The target is a thioesterase from Advenella, or possibly one domain of it.

Target sequence: MPDSVLSAPEQGGSVQGEHRHVFVLRWADMDALQHVNNTVYFRAIEEARMQIFGPLRHLFGPGIGVVLARAECDFLKPMSWPGNIEVVHHLVRIGRSSMECNILIRKQGEPEILYARSRAVVVLSDLASGKSSPWPAALLEQLQRQFAAAPSHAGV

Its binding site combines the exposed edge of a β-sheet with a neighboring helix and nearby loops. The binder is a 63-residue minibinder.

Starting binder: DDDDDDDILRLIIEKKGGKYLILVFKTTADGEPEKQPFIVTAEDLDDPEVWKKVNEAFEELRQ

Predicted complex (target, then binder):
Amino acid sequence: MPDSVLSAPEQGGSVQGEHRHVFVLRWADMDALQHVNNTVYFRAIEEARMQIFGPLRHLFGPGIGVVLARAECDFLKPMSWPGNIEVVHHLVRIGRSSMECNILIRKQGEPEILYARSRAVVVLSDLASGKSSPWPAALLEQLQRQFAAAPSHAGV
Amino acid sequence: DDDDDDDILRLIIEKKGGKYLILVFKTTADGEPEKQPFIVTAEDLDDPEVWKKVNEAFEELRQ
């Protein structure tokens, strides 16, 4: 357990310590100016969020889901096909029933260019009543594991 | 040829009273709104008509 947990030989695949998702740009994502439609960025953020929560749905409880409470997104630079969108989540805080993240959007291979930035708050909720539901302990543990390692890159 | 390259298109979504309020607008680099926001209301963010309206707002702001 000691060394193998953090130095797991699977240094490939996904980078431990950060929550990154990569999505392929589609030609159909271009607008008439041959730039990625701004709504595609938000859909990429949403898809990345589903990659975080989707595998954990069995821990939610009956009739419980994750609901977006607030999101902000700044669209800073136009992105063009071809290439891949990188979406990186950084945890800001976890409340009793909520999770707040900063999200950065880059193009794969262009680490110096920030294309969009977002901040989002989601709430675990009873879908029928709309009332918030506290994170079950098992779910909270898994979420914290996904964000436990600090970003390995401290700068910018 | 104004150098408004720093202008930012911005979207804010907030859930209120069982509905979503979506604001779409352009700001200066200092965060000041340049125009009145476009406002889209939605009961369901999975409704593709919501995102069609949001996209139309973005296209209008580019002009």
């Amino acid at each position: 357990m000691p060394d193998s947990v953090l130095s797991a030989p699977e240094q490939g695949g996904s980078v431990q310590g950060e929550h990154r998702h990569v999505f392929v740009l589609r030609w159909a994502d271009m607008d008439a100016l041959q730039h990625v439609n701004n709504t595609v960025y938000f859909r990429a953020i949403e898809e990345a969020r589903m990659q975080i929560f989707g595998p954990l749905r069995h821990l939610f409880g009956p009739g419980i889901g994750v609901v977006l409470a607030r999101a902000e997104c700044d669209f800073l630079k136009p992105m063009s096909w071809p290439g891949n969108i990188e979406v990186v989540h950084h945890l800001v805080r976890i409340g009793r029933s909520s999770m707040e993240c900063n999200i950065l959007i880059r193009k794969q291979g262009e680490p110096e260019i920030l294309y969009a930035r977002s901040r989002a708050v989601v709430v675990l909720s009873d879908l029928a009543s709309g009332k918030s539901s506290p994170w079950p302990a098992a779910l909270l543990e898994q979420l914290q594991r996904q964000f436990a390692a600090a970003p390995s890159h401290a700068g910018v | 040829d104004d150098d408004d390259d720093d202008d930012i298109l911005r979207l804010i979504i907030e859930k209120k009273g069982g509905k979503y309020l979506i604001l779409v607008f352009k700001t200066t680099a200092d965060g000041e709104p340049e125009k009145q926001p476009f406002i889209v209301t939605a009961e369901d963010l999975d409704d593709p008509e919501v995102w069609k309206k949001v996209n139309e707002a973005f296209e209008e702001l580019r002009q």

The binder's first strand pairs with the target's edge through backbone hydrogen bonds to target A69, A71, C73 and F75, while the binder's helix lies against target N38, T39 and F42. All structures here, and the effect of every mutation, are computed predictions rather than measurements. Each step is compared with the parent, the best design so far.

Q: Binder K16, on the first strand, makes no steady contact with the target. What does K16I do?

A: The variant ranks about level with the parent and is not kept. Isoleucine finds no steady contact either, which probably explains why the lost charge matters little.

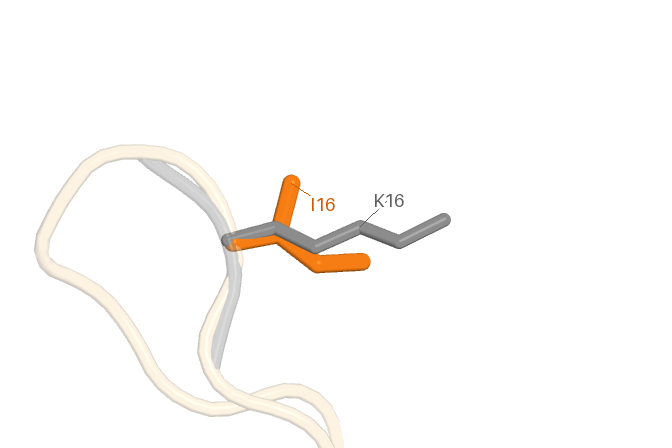
K16I, with the old side chain gray and the new one orange; target residues, blue in the close-ups, are too distant to appear here. Throughout, dashed lines are the polar contacts of just the one model drawn; the discussion ignores those that don't recur across predictions.

Q: Binder K15 rests against target V67 and A69 and forms a backbone hydrogen bond with A69. In the binder's helix, N55 hydrogen-bonds to target N37, and E59 sits near the like charge of target D31. How does K15L+N55Q+E59D fare?

A: It underperforms in silico by a wide margin and is dropped. The binder can no longer be placed reliably on the target, and this step alone cannot show which mutation is responsible.

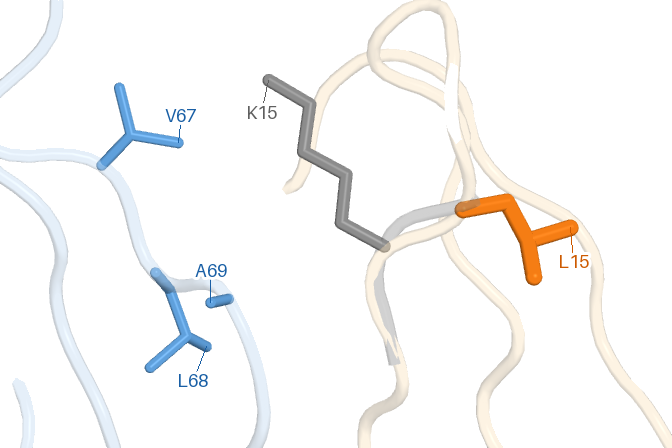
K15L, superimposed on the parent's pose, beside target V67, L68 and A69.

Q: Binder I13, on the first strand, contacts target F42 and L68 while its backbone pairs with A71. What follows from I13W?

A: Predicted binding is far weaker, so the parent stays. No dependable bound structure emerges. A likely reason is that the large indole ring cannot fit beside target F42 and L68 while the strands remain paired.

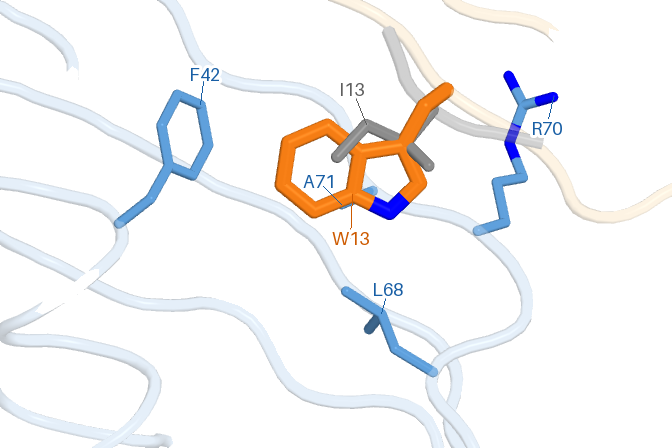
I13W among target F42, L68, R70 and A71.

Q: D1 begins the binder's acidic N-terminal loop and has no lasting contact with the target. Does D1S matter?

A: The ranking is essentially unchanged, and the parent is retained. Serine also stays unengaged, as might be expected at a free chain end.

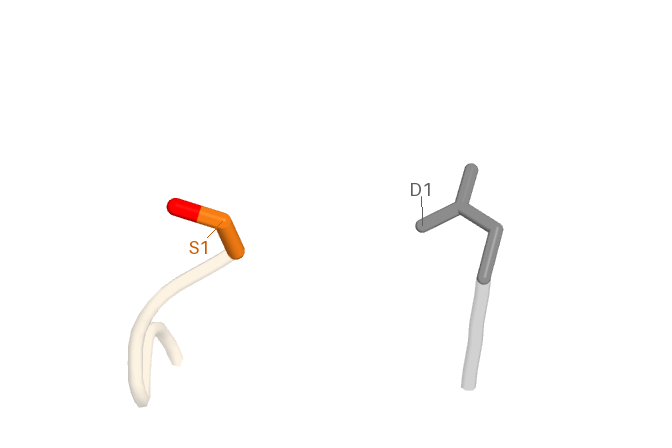
D1S, with the old binder overlaid on the new pose and no target residue near enough to draw.

Q: Binder R62, in the helix, forms a salt bridge with target D31. What is the effect of R62M?

A: The variant performs much like the parent in silico and is not adopted. Methionine only grazes target N38, and the bridge is gone, as is the one from binder R10 to target E72. Binder E59 also no longer lies close to target D31, so reduced repulsion may offset the lost attraction.

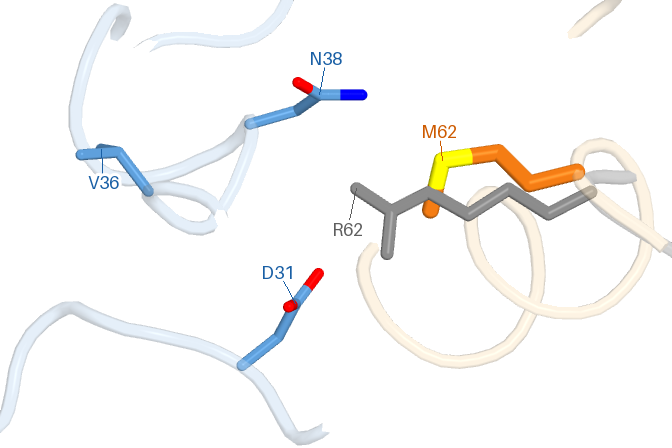
R62M near target D31, V36 and N38.

Q: Binder K15 lies against target V67 and A69, its backbone bonded to A69. How does K15L do by itself?

A: It ranks far lower and is discarded. The complex cannot be modelled with confidence, so this mutation alone would be enough to account for the result of K15L+N55Q+E59D. There are no new contacts from which to read a cause.

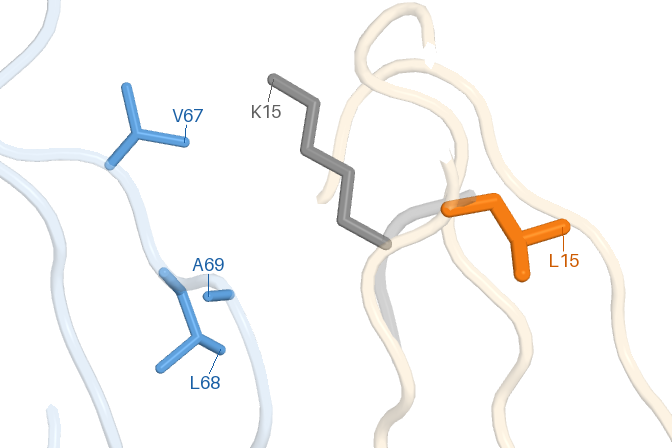
K15L alone, overlaid on the parent's pose, with target V67, L68 and A69.

Q: What if that same lysine, beside target V67 and A69, undergoes K15W?

A: Predicted binding is about the same, and the parent stays. Tryptophan keeps the backbone bond and the packing with target A69, although the V67 contact is lost, along with the bridges from binder R10 and E14 to target E72 and R70. Position 15 therefore seems not to need a positive charge. Perhaps a slender chain or a flat ring can lie along this surface where leucine's forked end cannot.

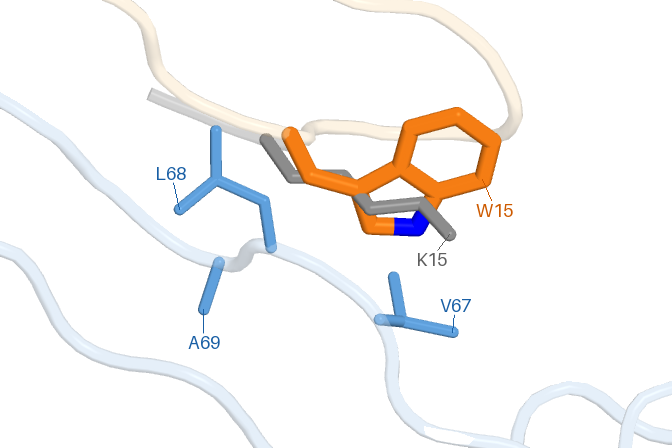
K15W alongside target V67, L68 and A69.

Q: Binder L11, on the first strand, pairs with the backbone of target C73 and touches F75. What comes of L11I?

A: The two designs rank about equally, so leucine remains. Isoleucine preserves those interactions and adds packing against target C73, while binder R10 loses its bridge to target E72. The position appears to accept either shape of aliphatic side chain.

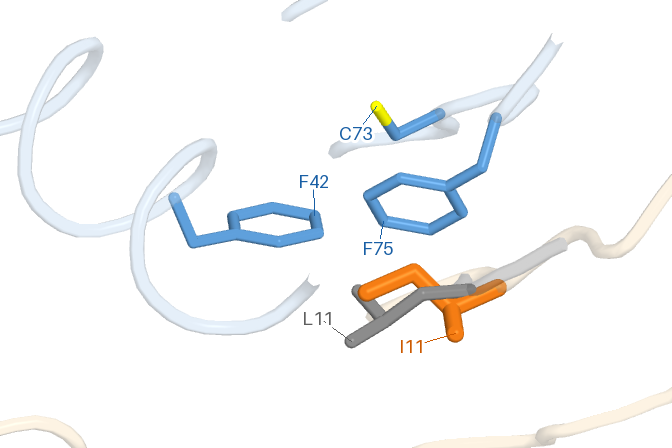
L11I with target F42, C73 and F75.

Q: Binder R62 pairs its charge with target D31. How does R62K compare?

A: It roughly matches the parent in silico and is not carried forward. Lysine keeps the salt bridge and adds a hydrogen bond to target N38, while binder L45 loses touch with target L68. With arginine, lysine and methionine all ranking alike, this position probably decides little.

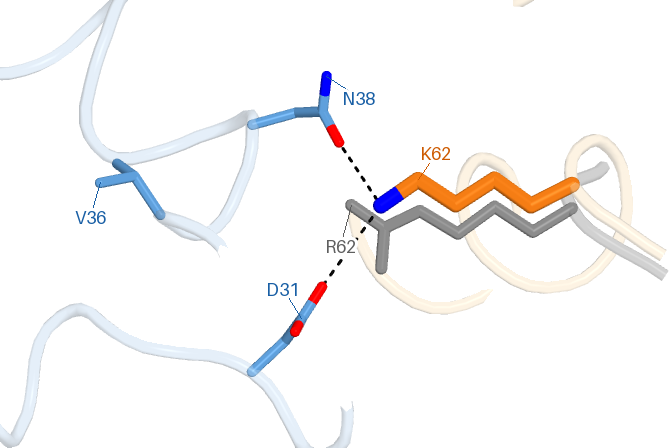
R62K near target D31, V36 and N38.

Q: On the binder's first strand, R10 forms salt bridges with target E72 and D74. In its helix, W51 leans on target F42 and R62 pairs with target D31. What does R10Y+W51Y+R62Y do?

A: The variant is predicted to bind much more weakly and is set aside. Its position on the target becomes uncertain. Removing positive charges that face acidic residues while shrinking the ring against target F42 may be too much at once, but no single mutation can be blamed.

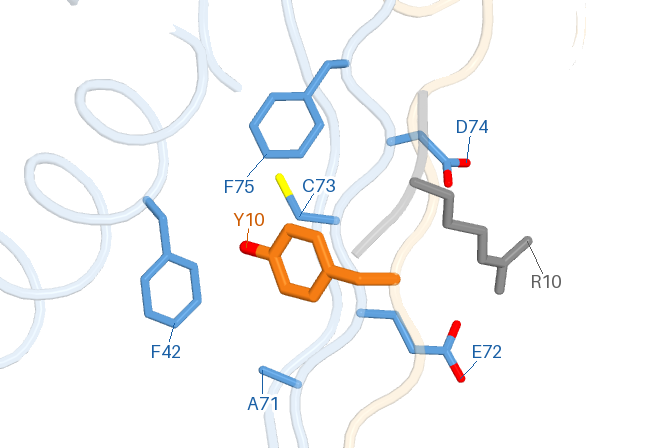
R10Y, superimposed on the parent's pose, with target F42 and A71 through F75.

Q: Binder Y20 reaches from the second strand to hydrogen-bond with the backbone of target L68. What happens with Y20I?

A: It ranks lower, so tyrosine stays. Isoleucine makes no steady target contact; binder K15 also loses its packing against target A69, and binder R10 its bridge to target E72. Tyrosine's reach and hydroxyl group probably help secure this end of the paired strands.

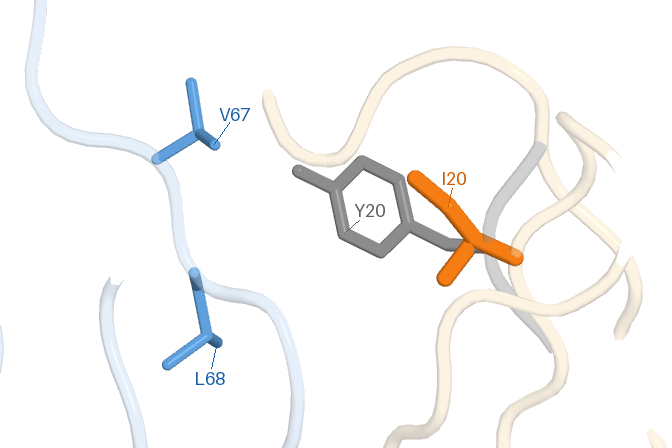
Y20I opposite target V67 and L68.

Q: Binder D1 has no steady partner, I8 touches target D74 and L76, and L9 meets target F75 through both packing and a backbone hydrogen bond. How does D1S+I8L+L9Y fare?

A: It outperforms the parent in silico and becomes the new parent. On the first strand, L8 touches target L76 but not D74, and Y9 keeps both kinds of interaction with target F75. Elsewhere, binder D5 now meets target P78, and binder R62 meets target L33. Since D1S alone is neutral, the gain probably comes from the strand, perhaps from an aromatic ring beside F75, but I8L and L9Y cannot be separated.

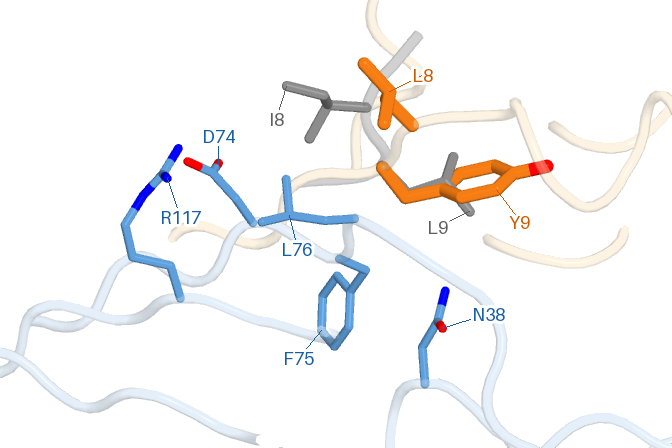
I8L and L9Y with target N38, D74, F75, L76 and R117.

Q: Binder D4, in the N-terminal loop, has no steady contact. Binder I13 touches target F42 and L68 and pairs with A71, and binder Y20 bonds to the L68 backbone. What results from D4Y+I13F+Y20V?

A: The combination underperforms the new parent in silico and is dropped. Y4 gains contact with target L33 and P78. F13 keeps its backbone bond but lies along target L68 through A71 and loses F42, while V20 has no steady contact. Given the Y20I result, losing tyrosine is a plausible cause, and the larger residue at 13 may add to it.

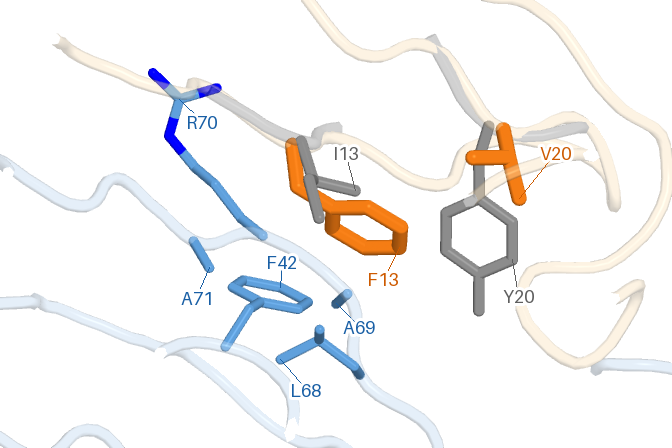
I13F and Y20V with target F42 and L68 through A71.

Q: In the current parent, N55 of the binder's helix only brushes target N37 and T39. Does N55Q change the ranking?

A: The ranking hardly moves, and asparagine stays. The longer glutamine lies against target N37 and hydrogen-bonds to it. Such a bond may bring little because it replaces bonds to water.

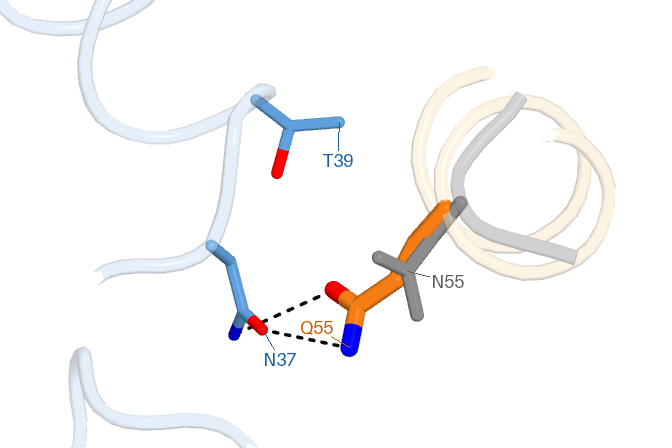
N55Q beside target N37 and T39.

Q: Binder I13 sits against target F42 and L68, with its backbone bonded to A71. What does I13V do?

A: The variant is predicted to bind more tightly and takes over as parent. Valine keeps these contacts with one carbon fewer, and binder N55 now hydrogen-bonds to target T39 and rests against it. A compact, β-branched residue suits a strand and may let the binder's helix settle closer. That reading fits the lower ranks of I13W and of the combination containing I13F.

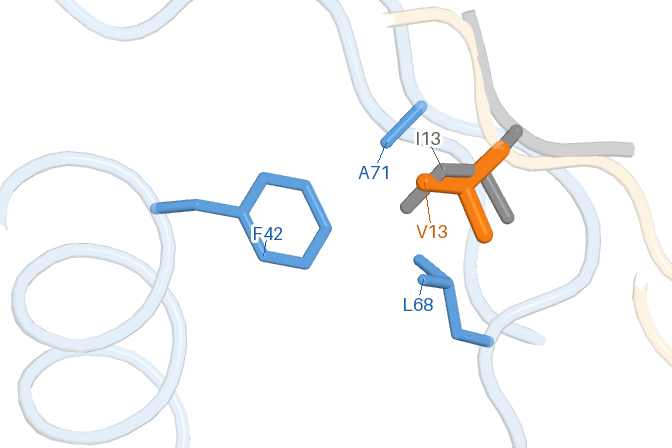
I13V with target F42, L68 and A71.

Q: Binder R10 now forms its salt bridge with target D74, I12 touches target E72, and Y20 both contacts target L68 and bonds to its backbone. How does R10N+I12V+Y20I perform?

A: It ranks far below the parent and is not kept. No trustworthy bound arrangement is found. Y20I is unfavorable alone in an earlier parent, and losing the bridge to target D74 may compound that, but neither R10N nor I12V is tested separately.

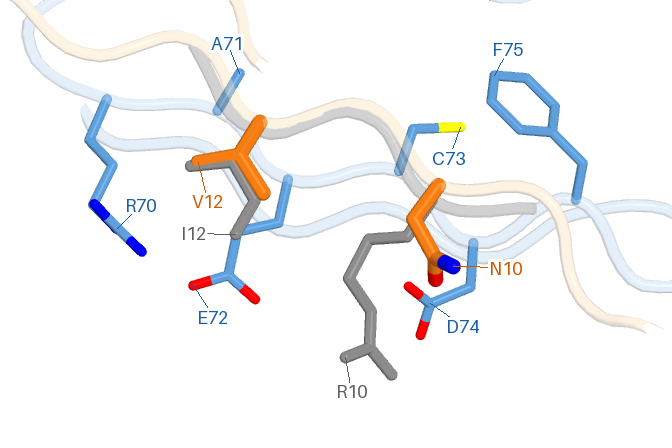
R10N and I12V across from target R70 through F75.

Q: Binder K15 still touches target V67 and A69 and pairs with the A69 backbone. What does K15L do in a parent carrying D1S+I8L+L9Y+I13V?

A: Predicted binding is again far weaker, and the parent stands. The binder once more lacks a reliable placement, suggesting that the gains elsewhere along the strand cannot compensate for leucine here.

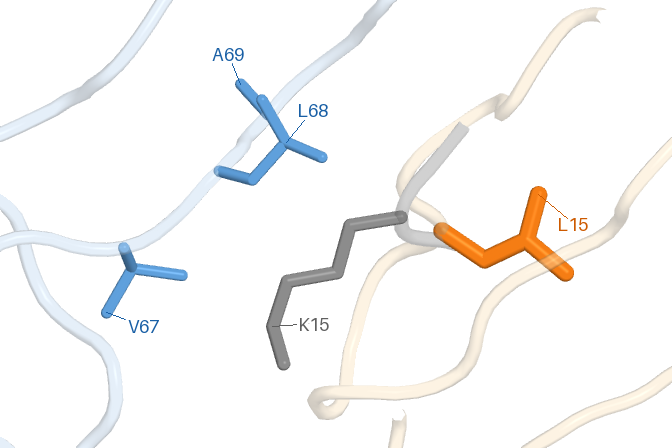
K15L, overlaid on the current parent's pose, with target V67, L68 and A69.

The best design overall carries D1S+I8L+L9Y+I13V. It ranks higher than the starting binder, and its interface is predicted with confidence.

Final binder: SDDDDDDLYRLIVEKKGGKYLILVFKTTADGEPEKQPFIVTAEDLDDPEVWKKVNEAFEELRQ

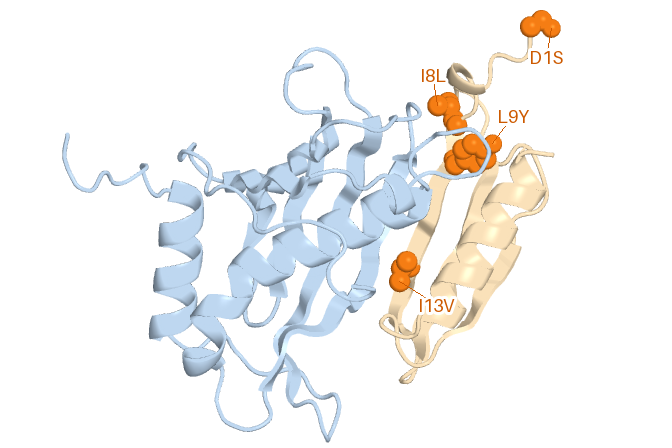
The whole final complex, with the target pale blue, the binder pale orange and the side chains that differ from the start as orange spheres.

For this target, the predictions favor a binder strand whose positions 9, 11, 13 and 15 pair with the backbone of target F75, C73, A71 and A69. Position 13 does best with a small hydrophobic side chain, valine, against target F42 and L68, while position 11 accepts leucine or isoleucine. Leucine at 8 and tyrosine at 9 are favored together near target L76 and F75. Position 15 takes lysine or tryptophan, and position 20 favors a tyrosine that reaches the backbone of target L68.

The best design also retains binder R10 and E14 opposite target D74 and R70, and binder W51, V54 and F58 against the target's helix, although their individual contributions are untested. Single mutations at binder positions 1, 16, 55 and 62 make little difference, even when they add a hydrogen bond. The predictions argue against leucine at 15, a bulky ring at 13 and a short aliphatic residue at 20, and suggest caution in replacing R10, which is lost only in combinations that rank far lower.